The binder covers a patch made of a β-strand, the loop leading into it and one face of a neighbouring helix, where hydrophobic side chains lie beside several acidic ones. This surface belongs to the target, a HicB family antitoxin of a type II toxin-antitoxin system from Oscillatoriophycideae, and the binder is a 112-residue nanobody.

Target sequence, possibly a single domain: MKNMMEYKGYFASVSYSDEDNIFYGKVEYIRSLISFEGNDVTSLRLNFQEAVDDYITMCEEKGIEPEKSFEGSFKVKTDK

Starting binder: EVQLVESGGGLVQAGGSLRLSCVASGIDVSIALLAWYRQPPGNERDWVATIRRGSRIHADSVKGRFTVSRDNAKNTLYLQMNSLEPEDTATYYCWDKASNIWGQGTLVTVSS

Folding the sequences together gives this model.
């Protein structure tokens, strides 16, 4: 299994591109394509979290139920 | 004042490709949350794709066929549309979230 970032029940893979000298990733286990990039771990995580928030907000504005992850999407508990 | 101007629409046969442009003023395309929407004839406006400085989101219905991108030097948003189908026929709009401003739209017609 891949090491992944998690935010609000969404999971994202992380890779590094030596050609572009940048970290990049995408959200896994959903049908929509959400991808992001960053120059360091902090910016990568911020851009991931912003992308998830943007996706959720867009769904709410359109009256569409946001897709949930096909696996373990609600491991979001009060204890972190 | 935010202004968005779409172009590049037209008539294309199924299987073809088009690239739409959205020239922006009054905002910085490199950091703005910008999106493409489309409105098929007689239907509601549907979300297509979103771009922000460090992320891109494509709707399931267009992923793998459409790609949103930008050119920061030209302050321009693009939508590359490949493998077009008649169901892609719509007026395509660009949108800036912060200002809630829409462009005037560009019509894409895909014939069989």
């Amino acid at each position: 299994m891949k090491n992944m970032m998690e935010y609000k029940g969404y999971f994202a893979s992380v890779s590094y591109s030596d050609e572009d000298n940048i970290f990049y990733g995408k959200v896994e286990y959903i049908r929509s394509l959400i991808s992001f990039e960053g120059n360091d771990v902090t910016s990568l995580r911020l851009n991931f979290q912003e992308a998830v928030d943007d996706y959720i907000t867009m769904c709410e504005e359109k009256g569409i139920e946001p897709e949930k992850s096909f696996e373990g999407s609600f491991k979001v508990k009060t204890d972190k | 004042e935010v202004q968005l101007v779409e172009s590049g629409g037209g008539l294309v046969q199924a299987g073809g490709s088009l690239r739409l442009s959205c020239v922006a003023s009054g905002i910085d395309v490199s950091i703005a949350l910008l999106a493409w929407y489309r409105q098929p004839p007689g239907n509601e406006r549907d979300w297509v794709a979103t771009i922000r400085r460090g992320s891109r989101i494509h709707a399931d219905s267009v992923k793998g066929r459409f790609t949103v991108s930008r050119d920061n030097a030209k302050n321009t948003l693009y939508l590359q549309m490949n493998s077009l189908e008649p169901e892609d026929t719509a007026t395509y709009y660009c949108w800036d979230k912060a200002s809630n401003i829409w462009g005037q739209g560009t019509l894409v017609t895909v014939s069989s």

All structures and outcomes here reflect how a predictive model sees the interface, and none comes from an experiment. Residues are numbered sequentially along each chain, without an antibody scheme. Each design is one swap away from the running best, initially the starting binder.

## Design 1: Ile57Thr

Ile57, in the binder's CDR2, rests against target Ile34 and Tyr55. The predicted outcome of Ile57Thr is a loss of affinity, and the swap is dropped. The model cannot place this variant on the target with confidence. Threonine is probably too small and polar for this hydrophobic spot between strand and helix.

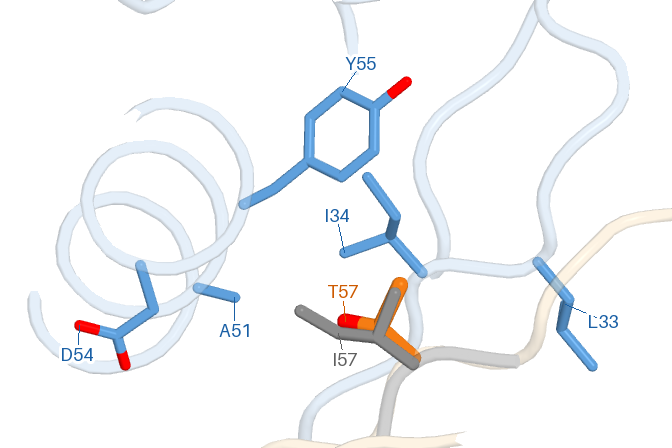
Ile57Thr, with the old side chain in gray, the new one in orange and target residues, including Ile34 and Tyr55, in blue. Throughout, dashed lines are the polar contacts of just the one model drawn; the discussion ignores those that don't recur across predictions.

## Design 2: Leu33Phe

The binder's Leu33, in CDR1, lies against Asp54 on the target helix. Per the model, Leu33Phe probably impairs recognition of the target, so leucine stays. No reliable binding arrangement emerges. A rigid aromatic ring may be too bulky for the space beside the helix.

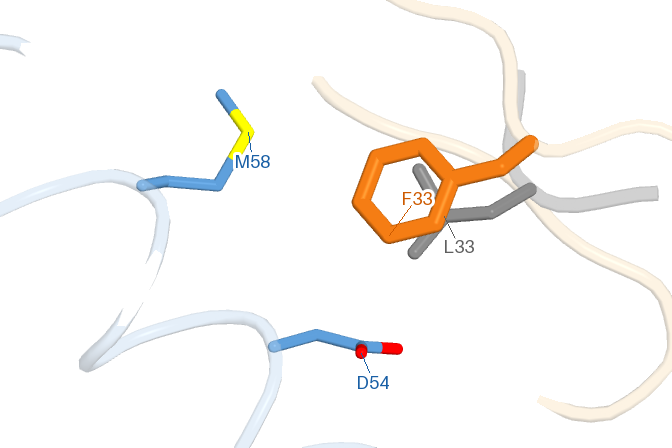
Binder swap Leu33Phe beside target Asp54 and Met58.

## Design 3: Arg56Ile

Arg56 in CDR2 makes backbone hydrogen bonds with Ser35 on the target strand. With Arg56Ile, predicted binding suffers badly, and the swap is discarded. The model finds no convincing complex. Isoleucine could in principle make the same backbone bonds, so the contacts do not explain the loss.

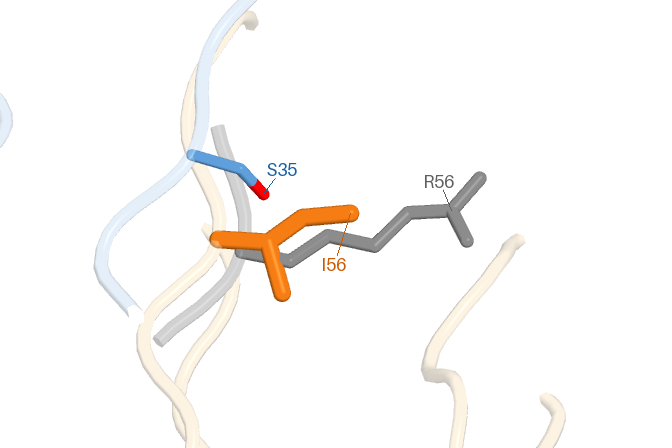
Arg56Ile next to target Ser35.

## Design 4: Leu33Ala

Alanine replaces binder Leu33, shortening the side chain that meets target Asp54. Relative to the running best, Leu33Ala is predicted to be detrimental to binding and is not kept. Its placement on the target is uncertain. Since phenylalanine also loses ground, the position seems to need something close to leucine in size and shape.

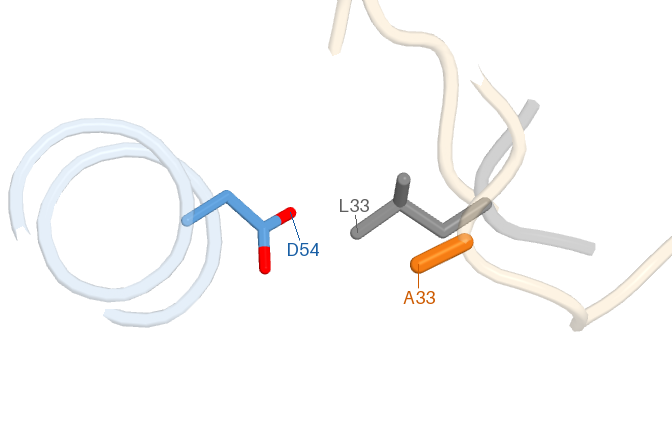
Binder swap Leu33Ala beside target Asp54.

## Design 5: Ser55Asp

Ser55 in CDR2 sits against Phe36 of the target strand. The Ser55Asp swap severely compromises predicted affinity, and serine stays. There is no dependable model of the new contacts. A likely cause is the cost of burying a negative charge against an aromatic ring on an already acidic surface.

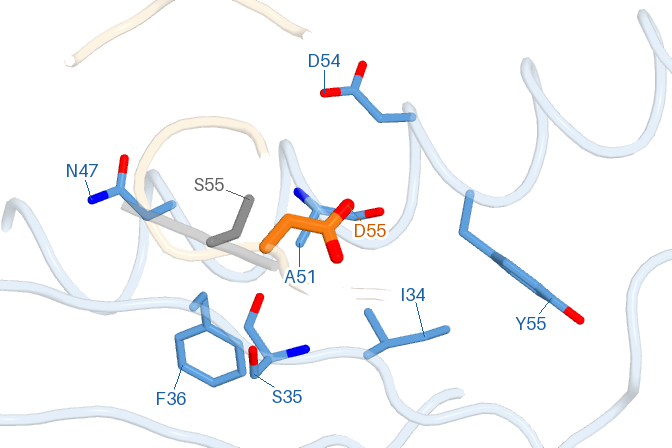
Ser55Asp among target residues including Phe36, Ala51 and Asp54.

## Design 6: Ser55Thr

Threonine adds a methyl group to binder Ser55, the neighbour of target Phe36. What Ser55Thr does, basically, is leave predicted binding about as it was. Thr55 still touches target Phe36 and also reaches Asn47 and Ala51. The site apparently tolerates a small, neutral addition without rewarding it, and the starting binder remains the running best.

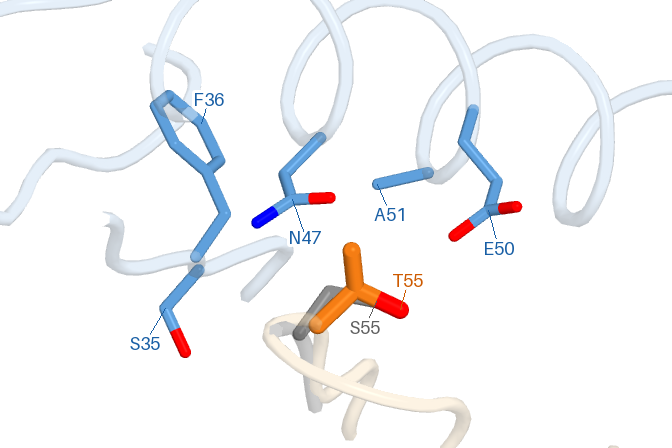
Ser55Thr with target residues including Phe36, Asn47 and Ala51.

## Design 7: Arg53Leu

Arg53 in CDR2 forms a salt bridge with Glu50 on the target helix. For Arg53Leu, the prediction is a loss of affinity, so arginine is retained. The variant has no well-defined position on the target. Leucine cannot pair with glutamate, which suggests that the positive charge is useful here.

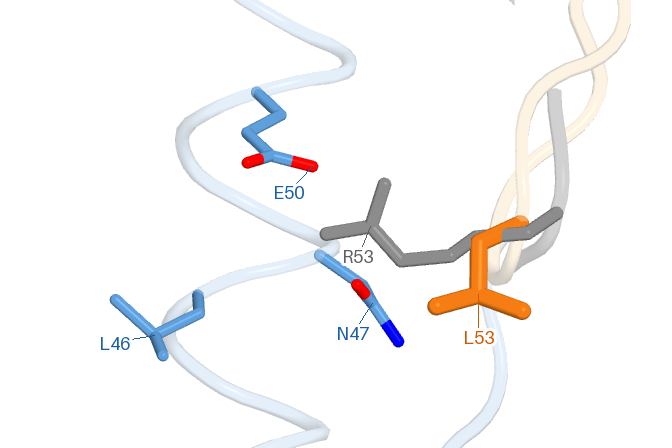
Arg53Leu near target Leu46, Asn47 and Glu50.

## Design 8: Arg56Gly

Glycine removes the side chain of binder Arg56, whose backbone bonds to target Ser35. Per the model, Arg56Gly probably impairs recognition severely, and it is set aside. The bound arrangement is unresolved. Glycine may loosen the backbone, but that would not account for isoleucine. Both swaps remove a positive charge near an acidic target, a possible shared cause that the contacts do not establish.

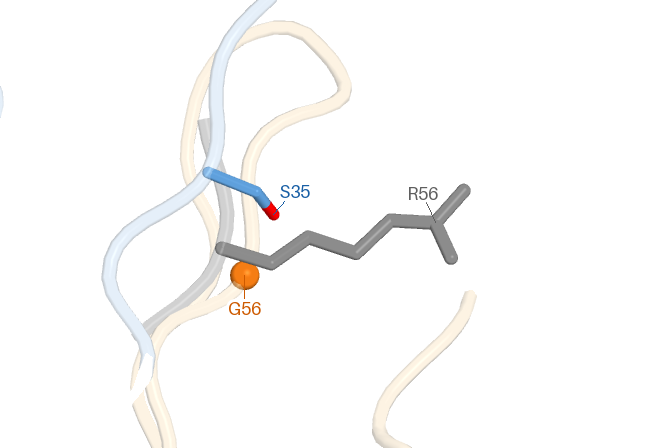
Arg56Gly laid onto the earlier design's pose, beside target Ser35.

## Design 9: Gly54Tyr

Gly54 in CDR2 shares a backbone-to-backbone hydrogen bond with target Glu37. With Gly54Tyr, predicted binding improves, and this design becomes the running best. Tyr54 keeps that bond and lies against target Glu37 and Asn47, while binder Arg56 loses a hydrogen bond to target Ser35. The ring probably helps by covering surface that glycine leaves bare.

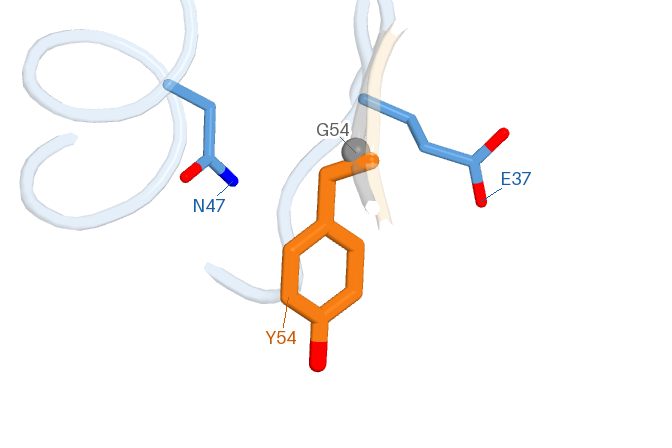
Gly54Tyr with target Glu37 and Asn47.

## Design 10: Tyr54Asp

Aspartate replaces the binder's new Tyr54, which leans on target Glu37 and Asn47. Relative to the running best, Tyr54Asp is expected to be detrimental to binding, so tyrosine carries forward. The backbone bond survives, but the packing is gone and the new carboxylate sits close to target Glu37. Lost contact and charge repulsion likely outweigh a regained salt bridge between binder Arg53 and target Glu50.

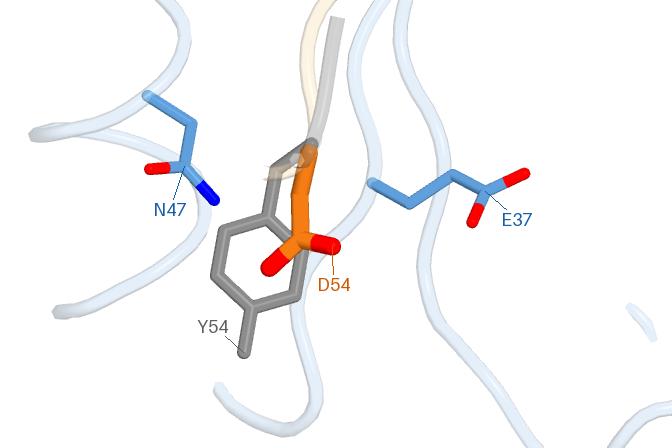
Binder swap Tyr54Asp with target Glu37 and Asn47.

## Design 11: Ser55Asp with Tyr54

Binder Ser55, still touching target Phe36, is swapped for aspartate with Tyr54 now next door. Ser55Asp sharply compromises modelled affinity and is dropped. As before, no trustworthy complex results. The neighbouring tyrosine does not appear to make a negative charge acceptable here.

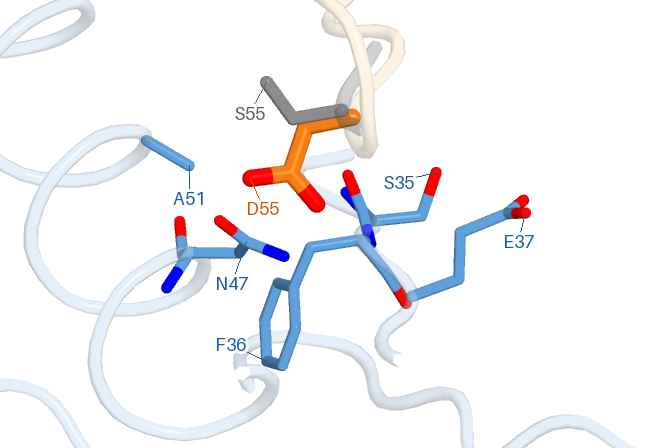
Ser55Asp laid onto the earlier design's pose, near target Phe36, Glu37 and Ala51.

## Design 12: Arg52His

Arg52 in CDR2 rests on target Glu50 and forms salt bridges with both it and Asp54. In essence, Arg52His boosts predicted binding, and it joins Tyr54 in the running best. His52 touches both acidic residues and hydrogen-bonds to target Asp54. Binder Arg53 also recovers its salt bridge with target Glu50, and binder Ser55 reaches target Ala51. The compact ring may let the loop settle against the helix, repaying the salt bridges given up.

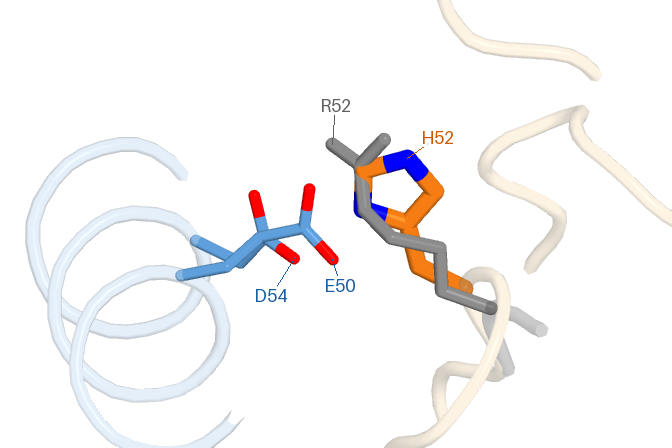
Arg52His facing target Glu50 and Asp54.

## Design 13: Ile31Thr

Ile31 in CDR1 makes no consistent contact with the target. The predicted outcome of Ile31Thr is essentially no change in affinity, and the swap is not carried forward. Threonine does not engage the target either, which probably explains why the difference matters so little.

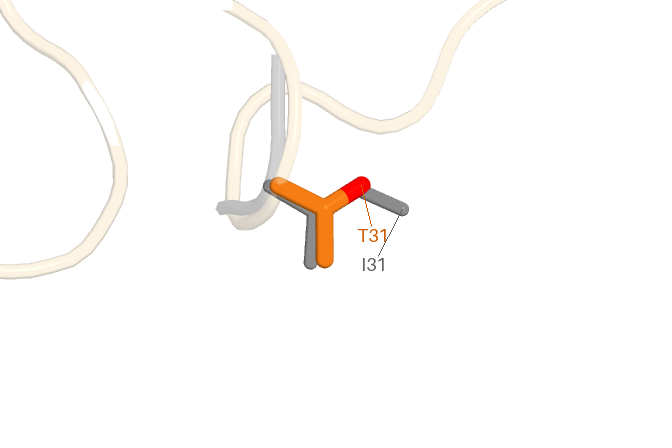
Ile31Thr, with no target residue close enough to be drawn.

## Design 14: Thr50Val

Thr50 in CDR2 has no lasting contact with the target, and valine exchanges its hydroxyl for a methyl group. Per the model, Thr50Val probably enhances recognition, giving a new running best. Val50 meets target Met58, as do binder Tyr37 in the framework and Trp95 in CDR3. Binder His58 also regains its packing against target Leu33. Removing the hydroxyl plausibly lets a hydrophobic cluster close around the methionine.

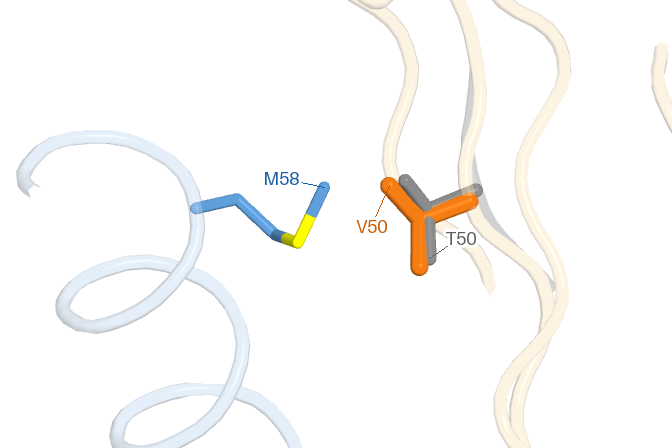
Thr50Val beside target Met58.

## Design 15: Ser55Trp

Binder Ser55 now touches target Phe36 and Ala51. With Ser55Trp, computed binding suffers greatly, and serine stays. Tryptophan keeps both neighbours and adds target Asp54, while binder Arg56 gains a salt bridge with target Glu37. However, binder His52 loses its contact with target Glu50 and its hydrogen bond to Asp54, and binder Tyr37 leaves target Met58. The large ring seems to make room for itself at the expense of the surrounding fit.

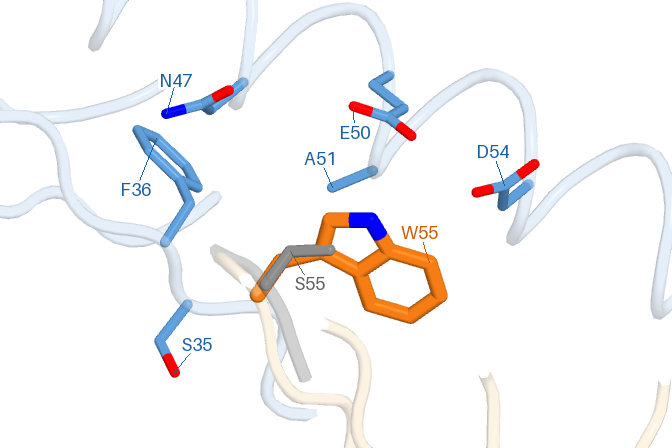
Ser55Trp among target residues including Phe36, Ala51 and Asp54.

## Design 16: Leu33Lys

Lysine puts a positive charge where binder Leu33 meets target Asp54. Relative to the running best, Leu33Lys is predicted to be highly detrimental to binding and is discarded. Lys33 keeps the contact and adds a salt bridge to that aspartate. But binder Val50 and Tyr37 both part from target Met58, and Tyr37 takes the place of binder Trp47 against target Lys62. The salt bridge probably cannot compensate for disturbing the hydrophobic cluster.

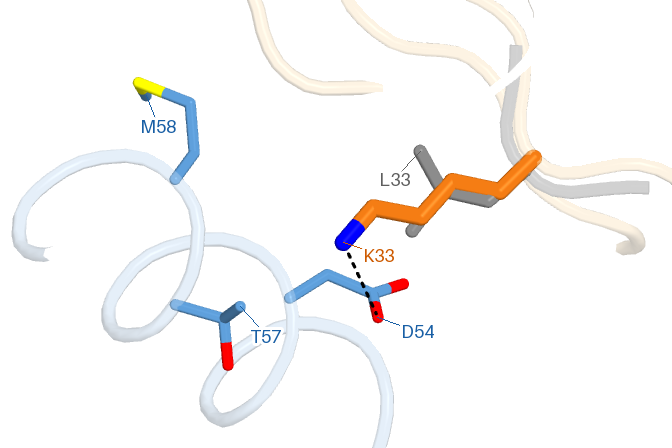
Binder swap Leu33Lys near target Asp54, Thr57 and Met58.

## What this target wants from a binder

The best overall is design 14, which carries Thr50Val, Arg52His and Gly54Tyr. It is predicted to bind far better than the starting binder, with a confidently modelled interface.

Final binder: EVQLVESGGGLVQAGGSLRLSCVASGIDVSIALLAWYRQPPGNERDWVAVIHRYSRIHADSVKGRFTVSRDNAKNTLYLQMNSLEPEDTATYYCWDKASNIWGQGTLVTVSS

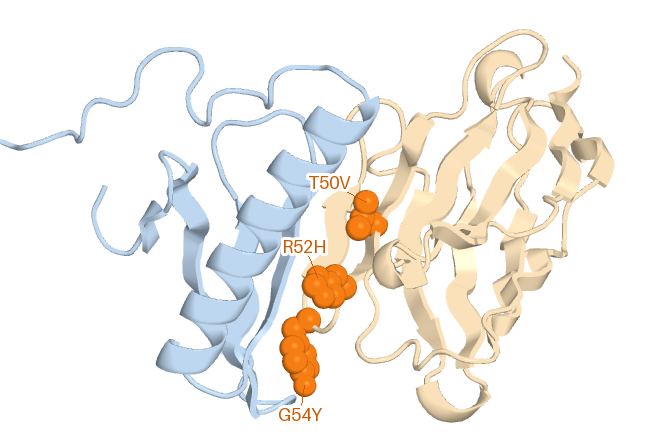
The whole final complex, with the target in pale blue, the binder in pale orange and the side chains that differ from the start as orange spheres.

The predictions favor an interface carried by CDR2, with the backbones of binder Tyr54, Arg56 and His58 paired to target Glu37, Ser35 and Leu33, respectively. Along this stretch of the binder, they prefer tyrosine's broad ring at 54, a small neutral serine or threonine at 55, arginine at 56 and hydrophobic isoleucine at 57.

Facing the target's acidic Glu50 and Asp54, they favor a compact, hydrogen-bonding histidine at binder position 52, a positive arginine at 53 and a medium-sized, nonpolar leucine at 33. Target Met58 appears to want a hydrophobic enclosure, supplied by binder Val50, Tyr37, Trp47 and Trp95. Framework Asp46 pairs with target Lys62, and framework Asp60 and Lys63 meet target Arg31, though no swap tests these residues.

The predictions argue against aspartate at binder positions 54 and 55, great bulk at 55, and giving up the arginine at 53 or 56. They also disfavor adding a salt bridge or extra contact at the cost of the packing around target Met58.